Tuning a Nanobody Against a SinR Family Protein

The target is a SinR family protein, or possibly a single domain of one.

Target sequence: MSAYMITYDLNKSGQDYDDVIKAIKDSSIAWCSYWKSSYLIKSNLTANQICDKIKSFLDTNDRLIIVETKKTNYQGWLSEEQWKFIKDNIFN

The site has two neighboring parts. One runs from the helical K25, D26 and S27 through a strand containing I29, A30 and W31 to the loop residues S33 and Y34, with N44 and L45 nearby. The other is a helix near the C terminus that presents Q82, F85, D88 and N89.

The binder is a nanobody of 116 residues, numbered sequentially rather than by an antibody convention.

Starting design: QVQLQESGGGLVQAGGSLRLSCAASGNINDNYFLGWYRQAPGKEREFVAGIGSTLTGYADSVKGRFTISRDNAKNTVYLQMNSLKPEDTAVYYCAAYNGKVFSQYWGQGTQVTVSS

Folding the sequences together gives this model.
């Protein structure tokens, strides 16, 4: 399974916004949201397959990128609780 | 609060099957993903299988032999273990994780012993 970082800038609100978020979660085995407009996910899908699940909810004014991350080369400035979750569930 | 209770462990011959159950108390919603982990004596706890809202994933060592499933009406997660090997001997833990608030809950574990 692979880990991905997904970041987005959505020009929408309410249910239209929630539908994009649901599509991100539905593309995931595990996920977390540590920042606004960002998800780390664990999935057995490719980036193309994940995008295919999300793109029907996007407009031309929306932006979204999916980047596969290495599970062995990462670093950041997060809380101990956030790091434990990410290491145990996303990068495992 | 979520509480998890595993059941279905036991002793089985190699090549046999077991079905583990994990009953959740409390409200499990779609912000939770659920999984099975295992720990053999003297080893670190390792991921076995996980289930999100729609997708399932497996460790390479169990892929094709184990199946995770979920019954939301019963608030229960299952692990069907087929073609068991002595290397599958471990305590199996059910876990529930919420990625929005970074919380996790564990069951007490159920012993699975596979004899050759």
């Amino acid at each position: 399974m692979s880990a991905y970082m997904i970041t987005y800038d959505l020009n929408k609100s309410g249910q239209d916004y929630d539908d994009v978020i649901k599509a991100i979660k539905d593309s995931s085995i595990a996920w977390c949201s540590y920042w606004k407009s960002s998800y780390l996910i664990k999935s057995n899908l490719t980036a193309n397959q994940i995008c295919d699940k999300i793109k029907s909810f996007l407009d031309t004014n929306d932006r979204l990128i999916i980047v596969e991350t290495k599970k062995t080369n990462y670093q950041g400035w997060l809380s101990e609780e956030q790091w434990k979750f990410i290491k145990d569930n996303i990068f495992n | 609060q979520v509480q998890l209770q595993e059941s279905g462990g036991g002793l089985v011959q190699a090549g046999g099957s077991l079905r583990l159950s994990c009953a959740a108390s409390g409200n499990i919603n779609d912000n939770y993903f659920l999984g099975w982990y295992r720990q053999a004596p003297g080893k670190e706890r390792e991921f076995v299988a996980g289930i999100g809202s729609t997708l399932t994933g497996y460790a390479d060592s169990v892929k094709g032999r184990f199946t995770i499933s979920r019954d939301n009406a019963k608030n229960t997660v299952y692990l069907q273990m087929n073609s068991l090997k002595p290397e599958d001997t471990a305590v199996y833990y059910c876990a529930a994780y919420n990625g929005k608030v970074f919380s996790q809950y564990w069951g007490q574990g159920t012993q699975v012993t596979v004899s050759s």

Its CDR1 lies against the target's K25, A30, W31 and F85, its CDR2 against D26 to I29 and N44, and its CDR3 against W31 to Y34 and the helix bearing F85. All structures and effects on binding described here are computed, not measured in a laboratory. Each mutant is built from, and compared with, the best design so far, called the incumbent.

The first mutant combines F33I, F102Y and Q104Y, and is predicted to have impaired binding. In the incumbent, binder F33 rests on the target's A30, F85 and N89, binder F102 nestles among C32, S33, Y34, Q82 and F85, and binder Q104 only grazes the helix. The substitutions remove one ring, add a hydroxyl to another and introduce a third. The mutant cannot be placed reliably on the target, so no single cause can be identified.

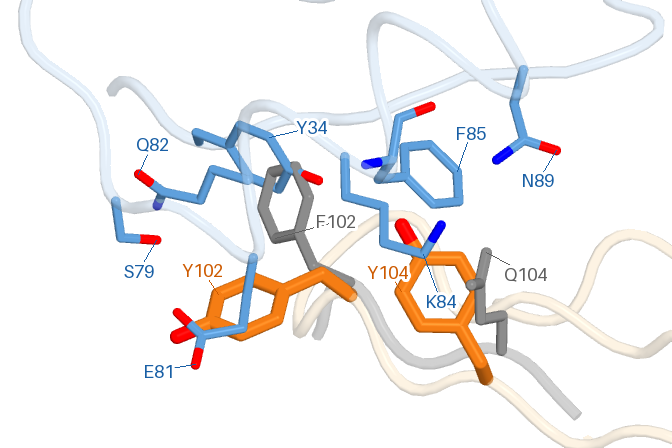
F102Y and Q104Y near the target's Y34, Q82, K84 and F85, with old side chains in gray, new ones in orange and target residues in blue. Dashes in these pictures mark polar contacts in a single prediction; only those that persist from model to model count as bonds in the text.

All told, the T56N mutant is predicted to bind much more weakly. T56, in CDR2, hydrogen bonds to the target's N44 through its backbone, which asparagine could in principle do too, yet the mutant has no dependable binding mode. The contacts do not explain this; threonine's branched side chain may help hold the loop in shape.

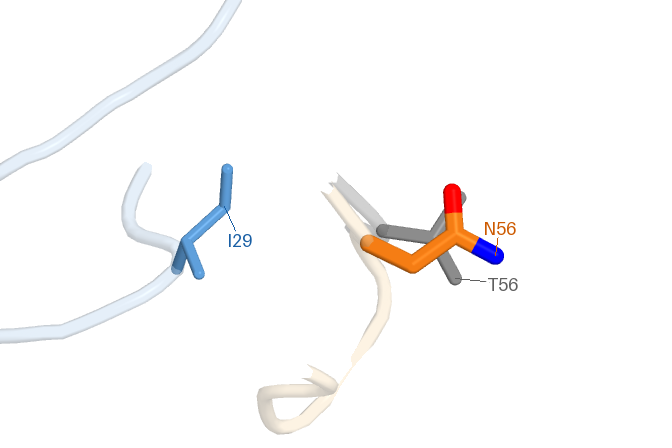
T56N beside the target's I29.

With the incumbent as the baseline, I51E with K100R sharply lowers predicted affinity. I51, in CDR2, brushes the target's I29, and K100, in CDR3, lies on the target's W31. Glutamate puts a charge at a hydrophobic position, while arginine keeps lysine's charge on a broader tip. Either could be responsible for the uncertain placement of this mutant.

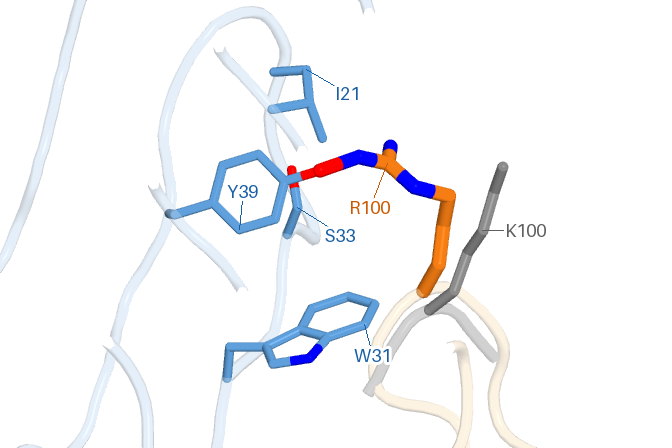
K100R near the target's I21, W31, S33 and Y39.

Swapping in F33A is expected to leave the nanobody about as good a binder as before. The CDR1 ring's contacts with the target's A30, F85 and N89 give way to a slight touch on I29, and binder T54 loses its hydrogen bond to the backbone of target D26. The ring seems to contribute less than its contacts suggest. The incumbent stays, as it does after any tie.

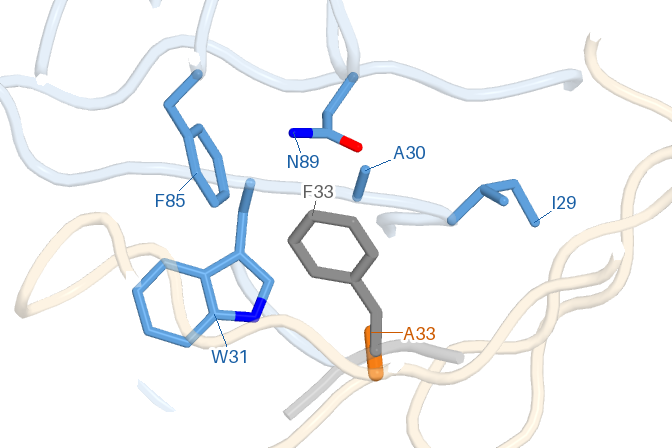
F33A with the target's I29, A30, W31, F85 and N89.

For S53T, the computed verdict is neutral. Serine and threonine both offer a hydroxyl from CDR2 to the target's D26, and the hydrogen bond survives. The extra methyl group appears to be accommodated without adding anything useful.

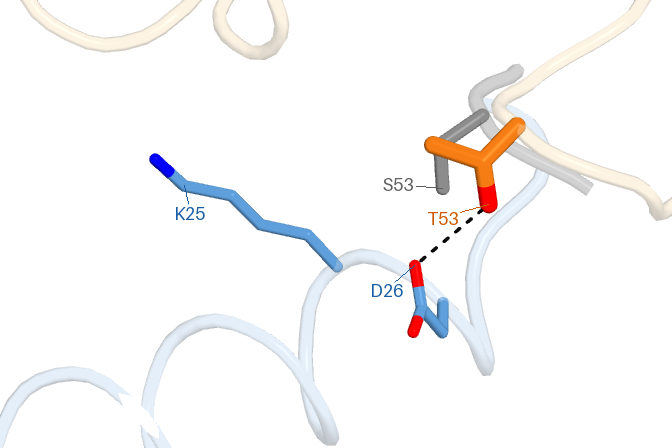
S53T next to the target's K25 and D26.

Checked in silico, the combination of D30G, F102Y and S103T looks like a major downgrade. Binder D30 has no lasting contact with the target and binder S103 only skims F85, whereas F102 is well surrounded. As with the earlier mutant containing F102Y, no reliable complex emerges. The added hydroxyl is thus a suspect, although glycine could also loosen CDR1.

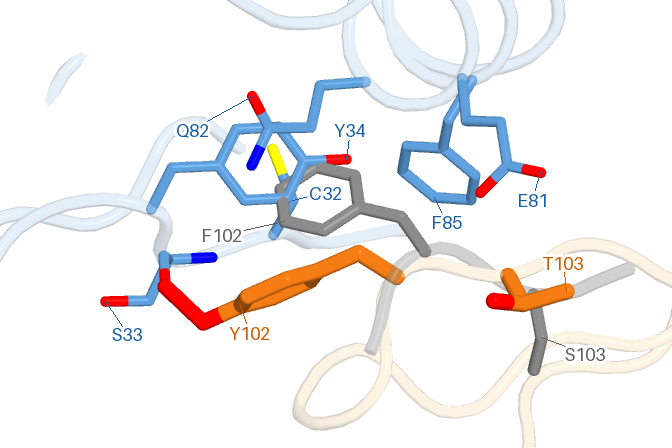
F102Y and S103T with the target's C32, S33, Y34, Q82 and F85.

N31D is predicted to make little or no difference to binding. In CDR1, N31 hydrogen bonds to the target's K25 and leans on W31. Aspartate forms a salt bridge with K25 instead, but no longer packs against the tryptophan. The exchange seems even, perhaps because a charge pair near the surface must compete with water.

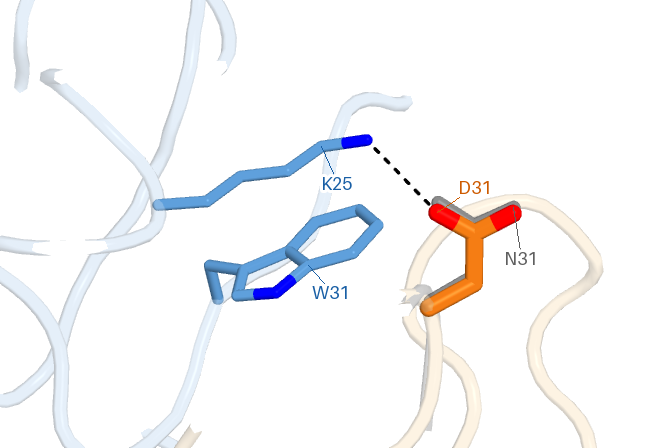
N31D beside the target's K25 and W31.

Taken together, L55F, G57L and K100L give a mutant predicted to bind far more weakly. Binder L55 fits against the target's S27, S28, I29 and L45, G57 passes close to M1 and I29, and K100 covers W31. The mutant adds bulk at both CDR2 positions and removes a CDR3 charge, and its position on the target becomes unclear. Crowding is plausible but unproven.

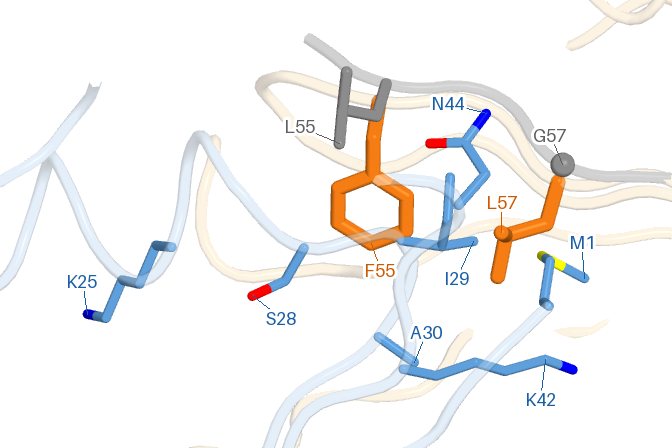
L55F and G57L, laid onto the earlier design's pose, near the target's M1, S28, I29 and N44.

Relative to the incumbent, F33R with N98D raises predicted affinity. Binder R33 leaves the phenylalanine's partners and lies against the target's I29 and W31, a sensible setting for a long side chain with a flat, positive tip that suits aromatic rings. Binder Y97 gains contact with A30, which the phenylalanine had covered. In CDR3, D98 only brushes W31 and F85, much as asparagine brushed F85. The contacts point to arginine, but this comparison cannot divide the credit. The mutant becomes the incumbent.

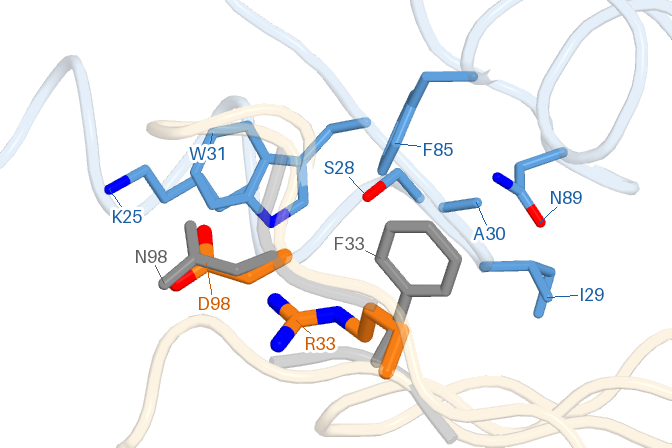
F33R and N98D with the target's I29, A30, W31 and F85.

Introducing R33K and L55I is expected to leave a much weaker binder. Lysine retains the charge but lacks arginine's flat tip for the target's I29 and W31. Isoleucine branches nearer the backbone than leucine, changing the shape presented to S27, S28, I29 and L45. Both look conservative, yet together they leave no convincing arrangement of the two proteins.

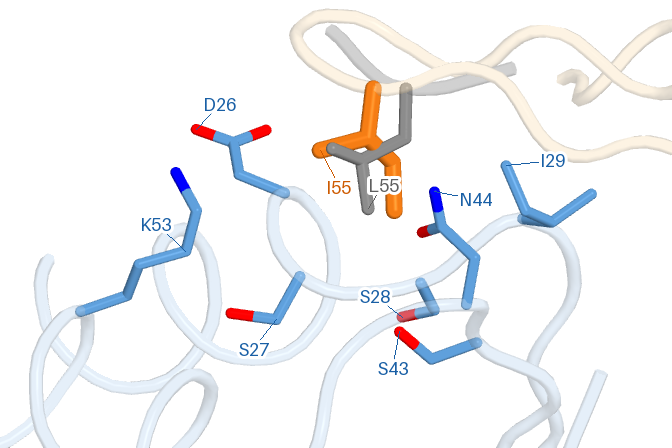
L55I near the target's S27, S28, I29 and N44.

The model's assessment of S53K, F102I and S103R together is strongly unfavorable. Binder position 53 gives up the hydroxyl that meets the target's D26, position 102 loses the ring that sits by Y34 and F85, and position 103 acquires a long, charged chain at the edge of F85. Lysine might have paired with D26, but without a trustworthy complex no such gain can be seen.

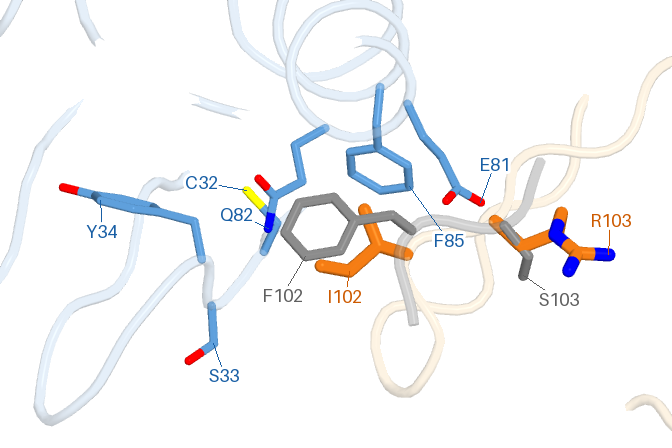
F102I and S103R, laid onto the earlier design's pose, with the target's C32, Y34, Q82 and F85.

In silico, Y58F looks like a wash. Either ring at this CDR2 position makes only glancing contact with the target's M1, so the hydroxyl seems to have little to do at the interface.

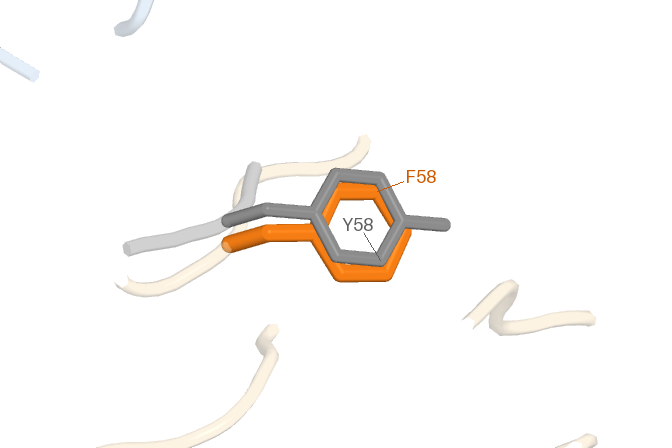
Y58F, with no target residue close enough to be drawn.

T54I is predicted to improve binding. In CDR2, threonine hydrogen bonds to the backbone of the target's D26, whereas isoleucine packs against that residue. Isoleucine keeps the branched shape and replaces the hydroxyl with hydrocarbon, so close packing appears to be worth more here than the hydrogen bond, even beside an acidic residue. This is a single substitution, so the credit is clear, and it passes into the new incumbent.

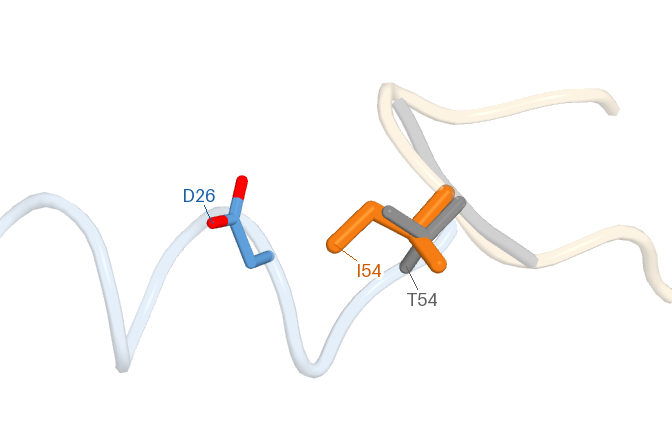
T54I against the target's D26.

Overall, the mutant with D98Q and G99E is predicted to bind more weakly. Binder G99 makes a backbone-to-backbone hydrogen bond with the target's S33. Glutamate trades it for a salt bridge with K25 and for hydrogen bonding and packing with W31, while Q98 loses touch with the target. Binder W106 reaches target D88, but binder N31 leaves W31 and binder Y97 leaves A30 and N89. The new contacts seem to come at the cost of the loops' existing fit.

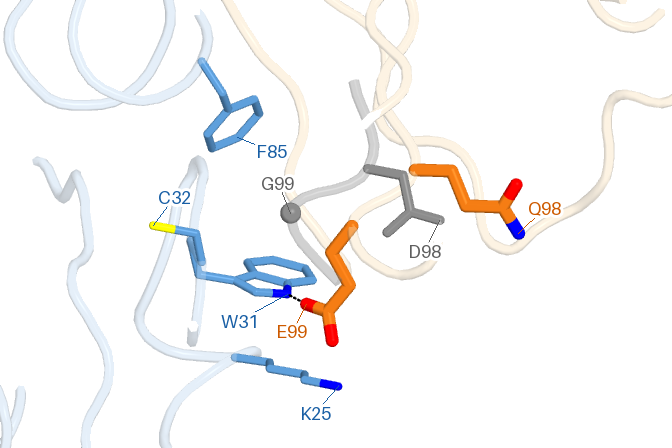
D98Q and G99E with the target's K25, W31, C32 and F85.

Against the incumbent, R33V with K100Y lowers predicted affinity. Binder V33 touches the target's A30, W31 and F85 but gives up I29. Binder Y100 reaches beyond lysine's W31 contact to pack on K25, S33 and Y39 as well, hydrogen bonding to K25 and Y39. Elsewhere, binder Q104 loses a hydrogen bond to target D88. The richer contacts do not account for the result, and the loss of arginine may outweigh them.

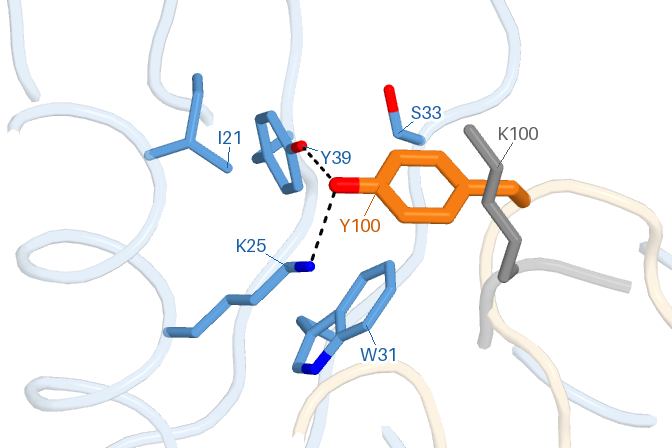
K100Y among the target's I21, K25, W31, S33 and Y39.

Swapping in L55M and Y97H is expected to leave an about equally good binder. Flexible methionine keeps leucine's contacts with the target's S27, S28 and L45 and also reaches I29. In CDR3, histidine covers A30, F85 and N89 just as tyrosine does. Each seems to do its predecessor's job, and the incumbent is unchanged.

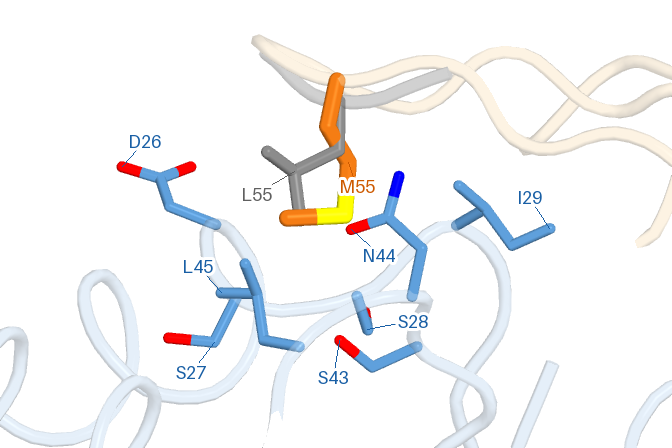
L55M near the target's S27, S28, I29 and L45.

For I54V, Y97V and D98N together, the computed verdict is favorable. Binder V54 still packs against the target's D26, and N98, the starting residue restored, still only grazes F85. The smaller V97 releases A30 but holds F85 and N89, and binder Q104 now packs on F85, perhaps because the helix can settle differently against CDR3. Binder Y37 loses a hydrogen bond to the backbone of D88, and binder F102 loses contact with S33. The gain belongs to the set, which is carried forward.

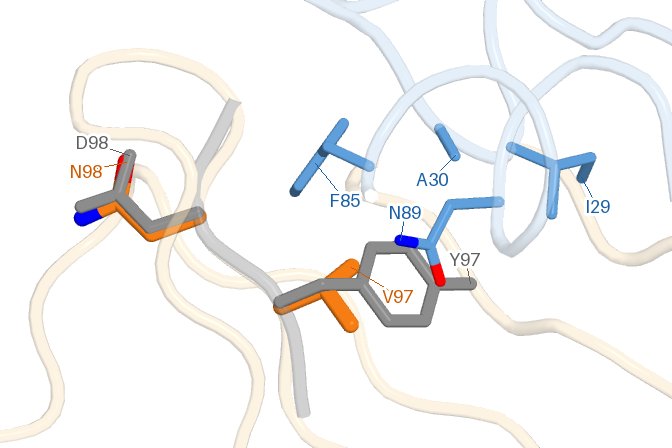
Y97V and D98N with the target's I29, A30, F85 and N89.

This last incumbent is the best design overall. It differs from the start by F33R, T54V and Y97V, and is predicted to bind far better, with a confidently modelled interface. Since position 98 has returned to asparagine, the aspartate is not needed in this design.

Final design: QVQLQESGGGLVQAGGSLRLSCAASGNINDNYRLGWYRQAPGKEREFVAGIGSVLTGYADSVKGRFTISRDNAKNTVYLQMNSLKPEDTAVYYCAAVNGKVFSQYWGQGTQVTVSS

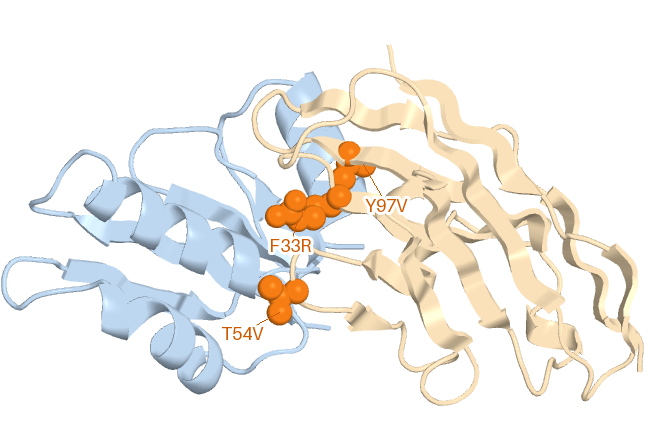
The final complex, with the target in pale blue, the binder in pale orange and side chains that differ from the start as orange spheres.

Along the target's strand and the helix before it, the predictions favor arginine at binder position 33 against I29 and W31, a small hydroxyl side chain at 53 for D26, and a branched hydrophobic one at 54. Position 55 suits leucine or methionine against S27, S28 and L45. Threonine at 56 and glycine at 99 are worth keeping, with their backbone hydrogen bonds to N44 and S33. So is lysine at 100 on W31, although its replacements were tried only alongside other substitutions.

At the C-terminal helix, the predictions favor covering the target's F85 with valine at binder position 97, phenylalanine at 102 and glutamine at 104, the last also hydrogen bonding to D88 and N89. The framework helps, with binder Y37 bonding to N89 and binder R45 and F47 to N92, although R45 sits near the like charge of target K84.

The clearest substitution to avoid is T56N. Mutants that replace F102, or put phenylalanine or isoleucine at 55, also fare poorly in prediction, though always with other changes present. Added salt bridges to the target's K25 bring no computed gain in the mutants that form them. What the predictions favor is close packing by well-fitted side chains, with the backbone bonds at binder positions 56 and 99 left intact.